The target is a cystatin domain-containing protein from Ostariophysi.

Target sequence: MDKYFLLLLSFLSVLHLSTADQPLEETVVVARKVEMLGGWTNANPEREDIQEAAKEAVEHFNSKSRAKKYFKLIDITSARTQITNKINYKIEAIIGKTKCRKSKDANMDACLLAKKQLACKFDVTLDPVKDDHKVQQISCKKFS

Starting binder, the initial reference: NSHNLTPEQRAALKKMKREFREMGIETSAKIEEAEASGADPGDLQRTKFYYLVLLVAYAEALAQ

All structures and binding effects here are computed, and however believable, none has been measured.

## Lys48Val and Glu60Arg

On the binder's second helix, Lys48 hydrogen-bonds to the backbone of target Asn85, and Glu60 forms a salt bridge with target Arg47. What do Lys48Val and Glu60Arg do together?

The modelled interface deteriorates, and the mutant cannot be placed reliably. Arginine may repel Arg47, and valine's side chain cannot hydrogen-bond, so either edit could be responsible.

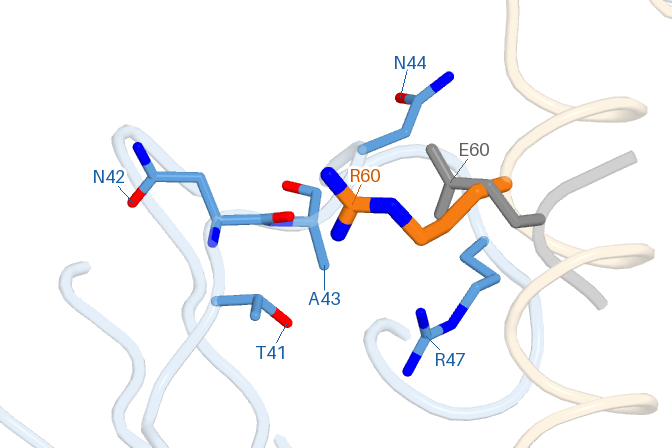
Glu60Arg near target Asn44 and Arg47, with the old side chain gray, the new one orange and target residues blue. In every panel, a dashed line is a polar contact in that particular model; some don't hold up in repeat predictions, and the text doesn't count them.

## Lys48Phe

What if Lys48Phe alone replaces the lysine lying against target Asn85?

This is predicted to destabilize the complex. The ring's contacts are uncertain, but it probably suits this polar loop less well than lysine does.

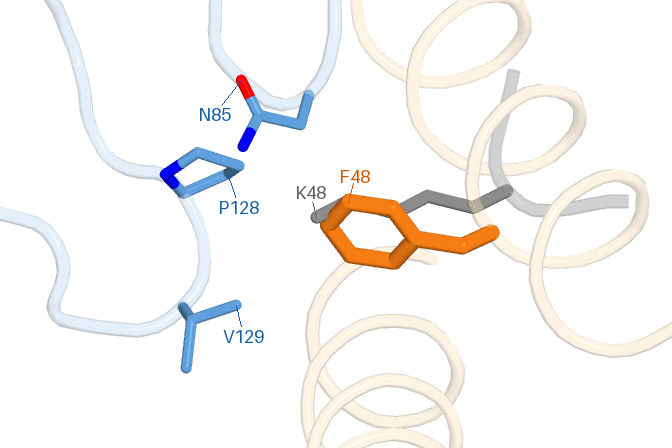
Lys48Phe near target Asn85, Pro128 and Val129.

## Leu5Lys and Arg21Val

Binder Leu5, in a loop, has no steady partner, while Arg21 on the first helix pairs with target Asp131. How does a mutant with Leu5Lys and Arg21Val fare?

Its modelled interface deteriorates, with no dependable placement. Losing the salt bridge is a plausible cause, though Leu5Lys may contribute.

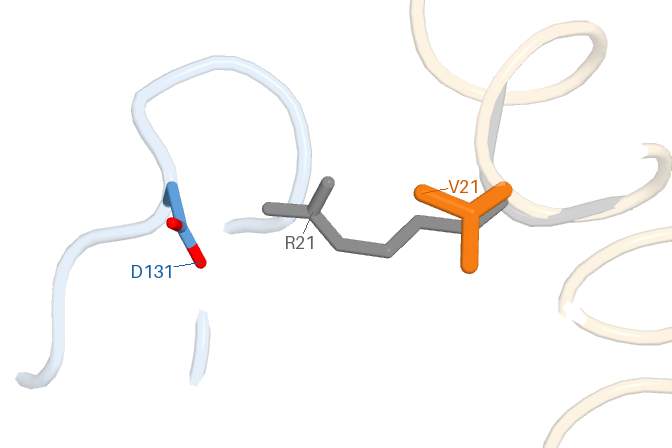
Arg21Val near target Asp131.

## Met16Gln and Tyr50Gln

Met16 on the binder's first helix grazes target Val14, and Tyr50 on the second has no lasting contact. What follows from Met16Gln and Tyr50Gln?

The modelled interface improves greatly, and this mutant becomes the reference. Gln16 rests against Val14, while Gln50 remains unpartnered. The binder shifts: Arg21 hydrogen-bonds to the backbone of target Pro128, Ile25 replaces Ser28 against target Val129, and Glu32 pairs with target Lys130. The salt bridges to target Glu48 and Asp131 disappear. The gain may come from this repositioning, but neither edit can be credited alone.

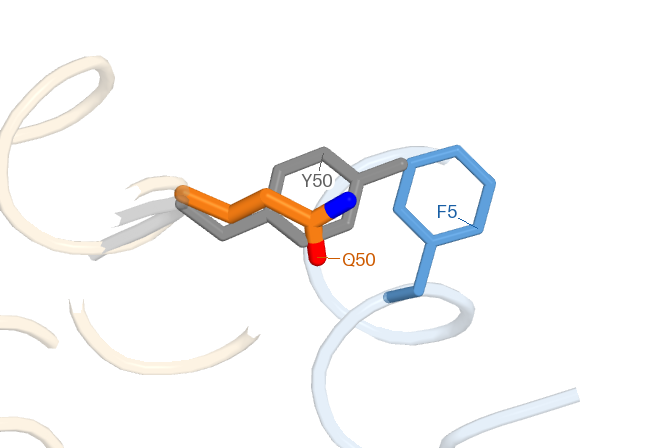
Tyr50Gln near target Phe5.

## His3Leu and Glu60Trp

Binder His3, in a loop, touches nothing consistently on the target. Glu60 now holds both target Arg47 and the backbone of target Asn44. What happens with His3Leu and Glu60Trp?

The pair is predicted to destabilize the complex severely, leaving its geometry unclear. Tryptophan lacks the carboxylate behind both polar contacts, which makes it the likelier cause.

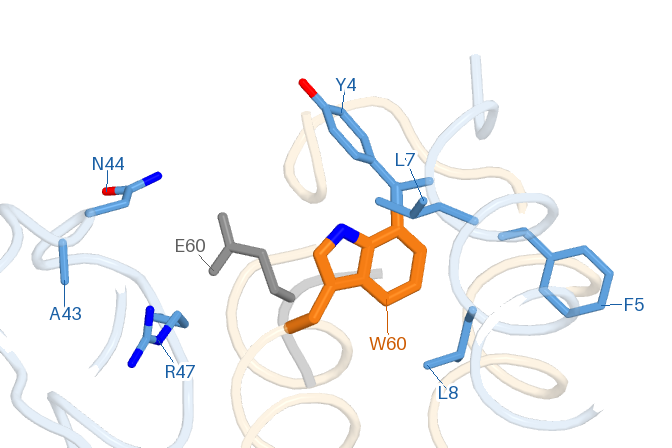
Glu60Trp near target Asn44 and Arg47.

## Lys17Ala

Lys17, on the binder's first helix, no longer pairs with target Glu48 and has no other steady partner. Does Lys17Ala matter?

It does: the modelled interface deteriorates sharply, and no trustworthy arrangement emerges. Direct contacts do not explain this, although longer-range electrostatics might.

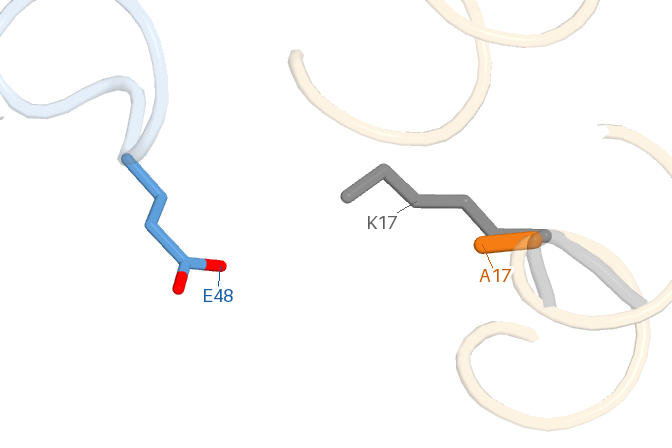
Lys17Ala near target Glu48.

## Lys48Ser

In the reference, binder Lys48 forms a salt bridge with target Asp127. How does the small, polar replacement Lys48Ser compare?

Strong destabilization of the complex is predicted, with the binder's position unresolved. Serine is uncharged and probably too short to reach that loop, so polarity alone seems insufficient.

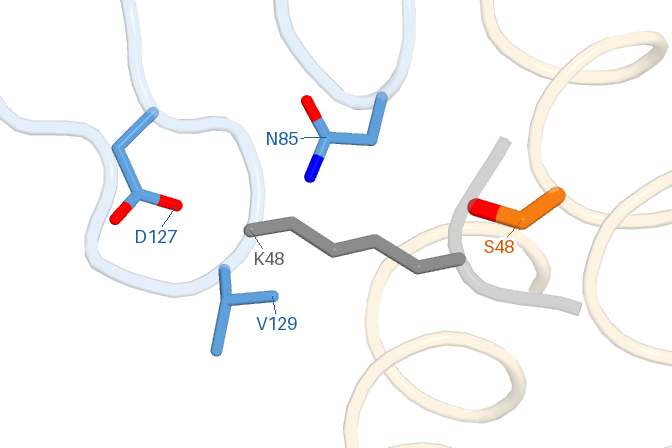
Lys48Ser near target Asn85, Asp127 and Val129.

## Ala57Phe

Ala57, on the binder's second helix, only brushes target Val28. What does the added bulk of Ala57Phe bring?

The modelled interface deteriorates markedly. Phe57 lies against target Leu12 and Arg32, and the binder moves, returning its Ser28 to target Val129. The ring may force a less favorable fit despite the added contacts.

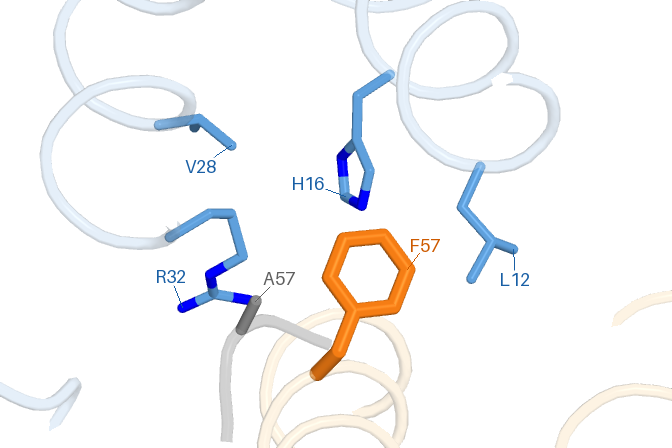
Ala57Phe near target Leu12, His16, Val28 and Arg32.

## Arg21Met and Val56Leu

Binder Arg21 bonds to the backbone of target Pro128, and Val56 on the second helix sits against target Ile83 and Ile87. What is the effect of Arg21Met with Val56Leu?

They are predicted to destabilize the complex greatly, and new contacts cannot be assigned. Methionine cannot donate arginine's hydrogen bond, and leucine may crowd the isoleucines, but the two effects are not separated.

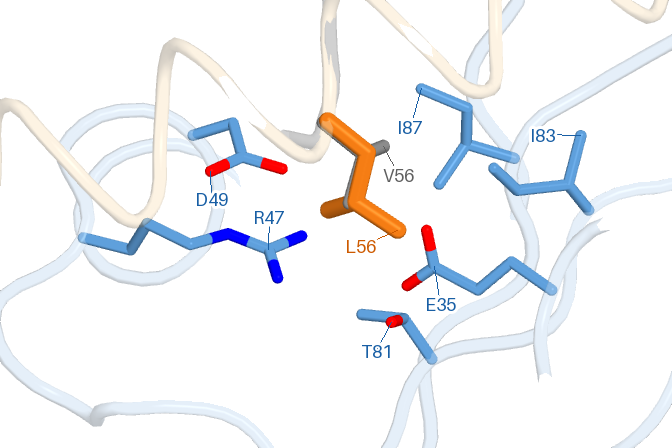
Val56Leu near target Thr81, Ile83 and Ile87.

## Phe20Val

On the binder's first helix, Phe20 leans on target Phe11. What happens when Phe20Val removes the binder's ring?

The modelled interface holds about level, and the reference stays. The binder shifts and Val20 meets target Leu7, so one hydrophobic contact apparently substitutes for another.

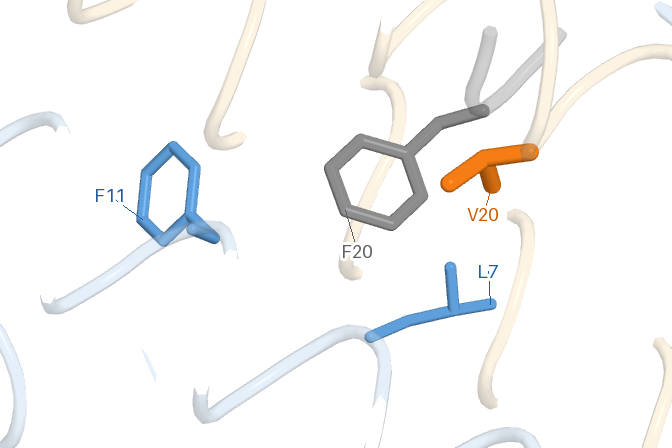
Phe20Val near target Leu7 and Phe11.

## Tyr58Ser and Glu60Thr

Tyr58, on the binder's second helix, also touches target Phe11, while Glu60 engages target Asn44 and Arg47. Where do Tyr58Ser and Glu60Thr lead?

They lead to a large deterioration of the modelled interface, without a credible placement. An aromatic surface and a negative charge vanish together, and either loss could matter.

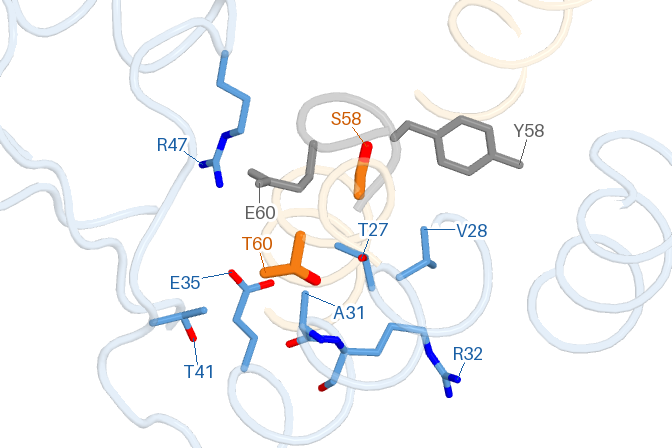
Tyr58Ser and Glu60Thr near target Val28, Arg32, Glu35 and Arg47.

## Phe20Met and Glu60Trp

Suppose Phe20Met, opposite target Phe11, accompanies Glu60Trp, opposite target Asn44 and Arg47. How does the complex respond?

It is predicted to be much less stable, and its arrangement is uncertain. Position 20 tolerates valine, whereas every mutant lacking Glu60 ranks lower, so suspicion falls on Glu60Trp, though it is never tested alone.

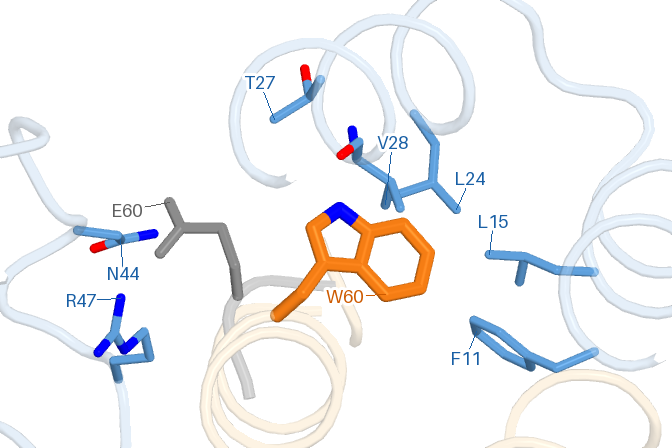
Glu60Trp near target Phe11, Asn44 and Arg47.

## Ile25Phe and Gln50Leu

Ile25 on the binder's first helix contacts target Val129, and Gln50 has no regular partner. What comes of Ile25Phe plus Gln50Leu?

The modelled interface deteriorates. Phe25 covers target Pro128 and Val129, and Leu50 reaches target Met36. However, the binder shifts and loses its hydrogen bond to Pro128 and its salt bridges to target Asp127 and Lys130. The new packing may not repay those losses.

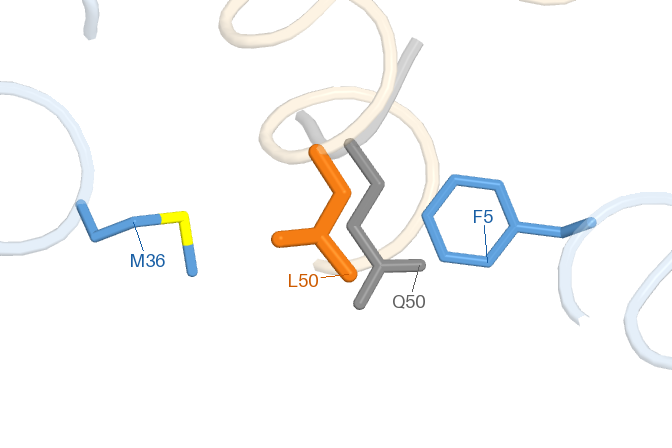
Gln50Leu near target Phe5 and Met36.

## Gln50Asn

Gln50Asn shortens the binder's unpartnered amide side chain by one carbon. Does length count here?

Predicted stability is essentially unchanged, so the reference keeps Gln50. Asn50 likewise finds no steady partner, which may be why either amide serves.

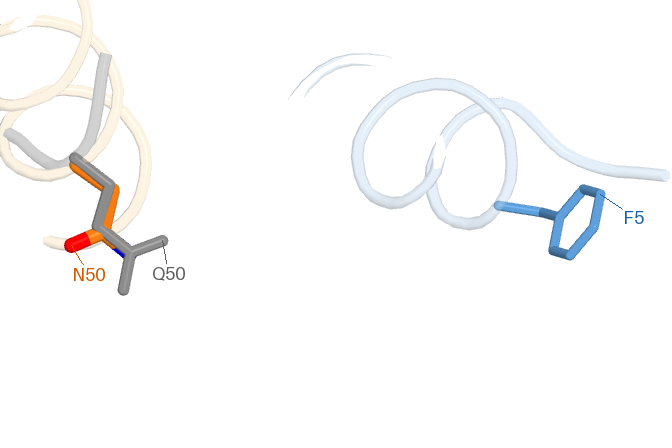
Gln50Asn near target Phe5.

## Val53Asn and Leu55Trp

On the binder's second helix, Val53 touches target Arg32, Glu35 and Ile83, while Leu55 skims target Pro128. How do Val53Asn and Leu55Trp play out?

The modelled interface is about as good as before, and neither edit is kept. Asn53 retains only Ile83, while Trp55 reaches target Asp49, Ile87 and Leu126. The first helix reverts to its starting contacts with target Glu48, Val129 and Asp131. Gains and losses plausibly cancel.

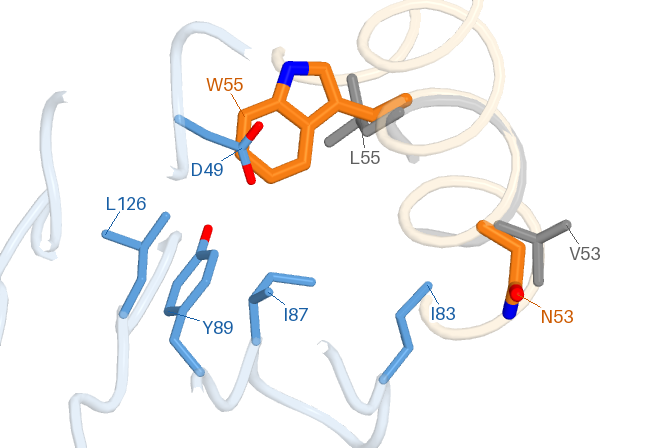
Val53Asn and Leu55Trp near target Asp49, Ile83, Ile87 and Leu126.

## Gly24Leu

Gly24, on the binder's first helix, scarcely reaches target Val129. What does Gly24Leu do there?

It is predicted to stabilize the complex, and the mutant becomes the reference. Leu24 settles against target Pro128 and Val129. As the binder adjusts, Ser28 also meets Val129, and Leu52 trades target Lys86 for Ile87. The salt bridges to target Asp127 and Lys130 are lost. Leucine probably compensates by covering a nonpolar patch, and it also favors a helix more than glycine does.

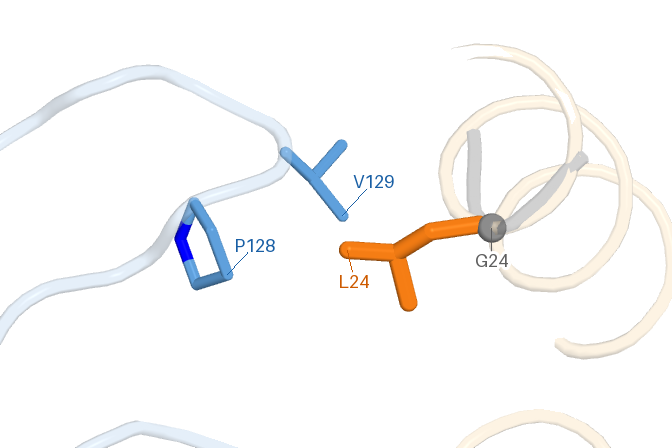
Gly24Leu near target Pro128 and Val129.

## What the predictions favor

The best design carries Met16Gln, Gly24Leu and Tyr50Gln. Its interface is modelled with confidence and is greatly improved over the start.

Final sequence: NSHNLTPEQRAALKKQKREFREMLIETSAKIEEAEASGADPGDLQRTKFQYLVLLVAYAEALAQ

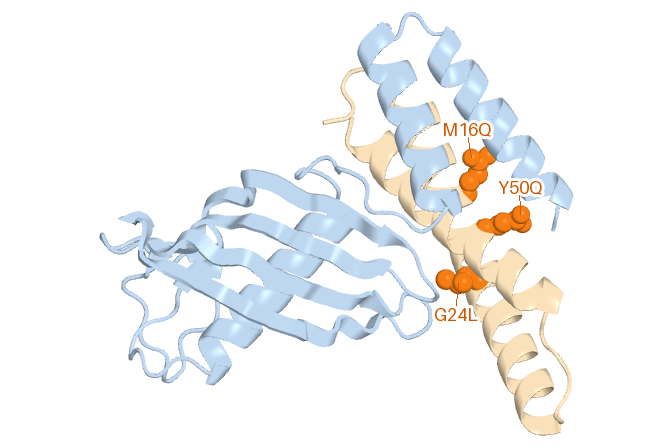
The final complex, with the target pale blue, the binder pale orange and side chains that differ from the start as orange spheres.

The predictions favor a binder that covers two nonpolar patches. Phe49, Leu52, Val53 and Val56 gather around target Ile83, extending to Met36 and Ile87. Aliphatic Leu24 and Ile25, with Ser28, cover the target loop at Pro128 and Val129, whose backbone accepts hydrogen bonds from binder Arg21. Near the binder's end, acidic Glu60 and the small Ala59 and Ala63 meet the target loop bearing Asn44 and Arg47.

The models also favor keeping lysine at binder positions 17 and 48, although the final contacts do not explain why. Glutamine at 16 does well alongside either amide at 50, and position 20 accepts phenylalanine or valine. The changes to avoid are a bulky ring at 57, the loss of either lysine and, on the weaker evidence of paired edits, the replacement of Arg21 or Glu60.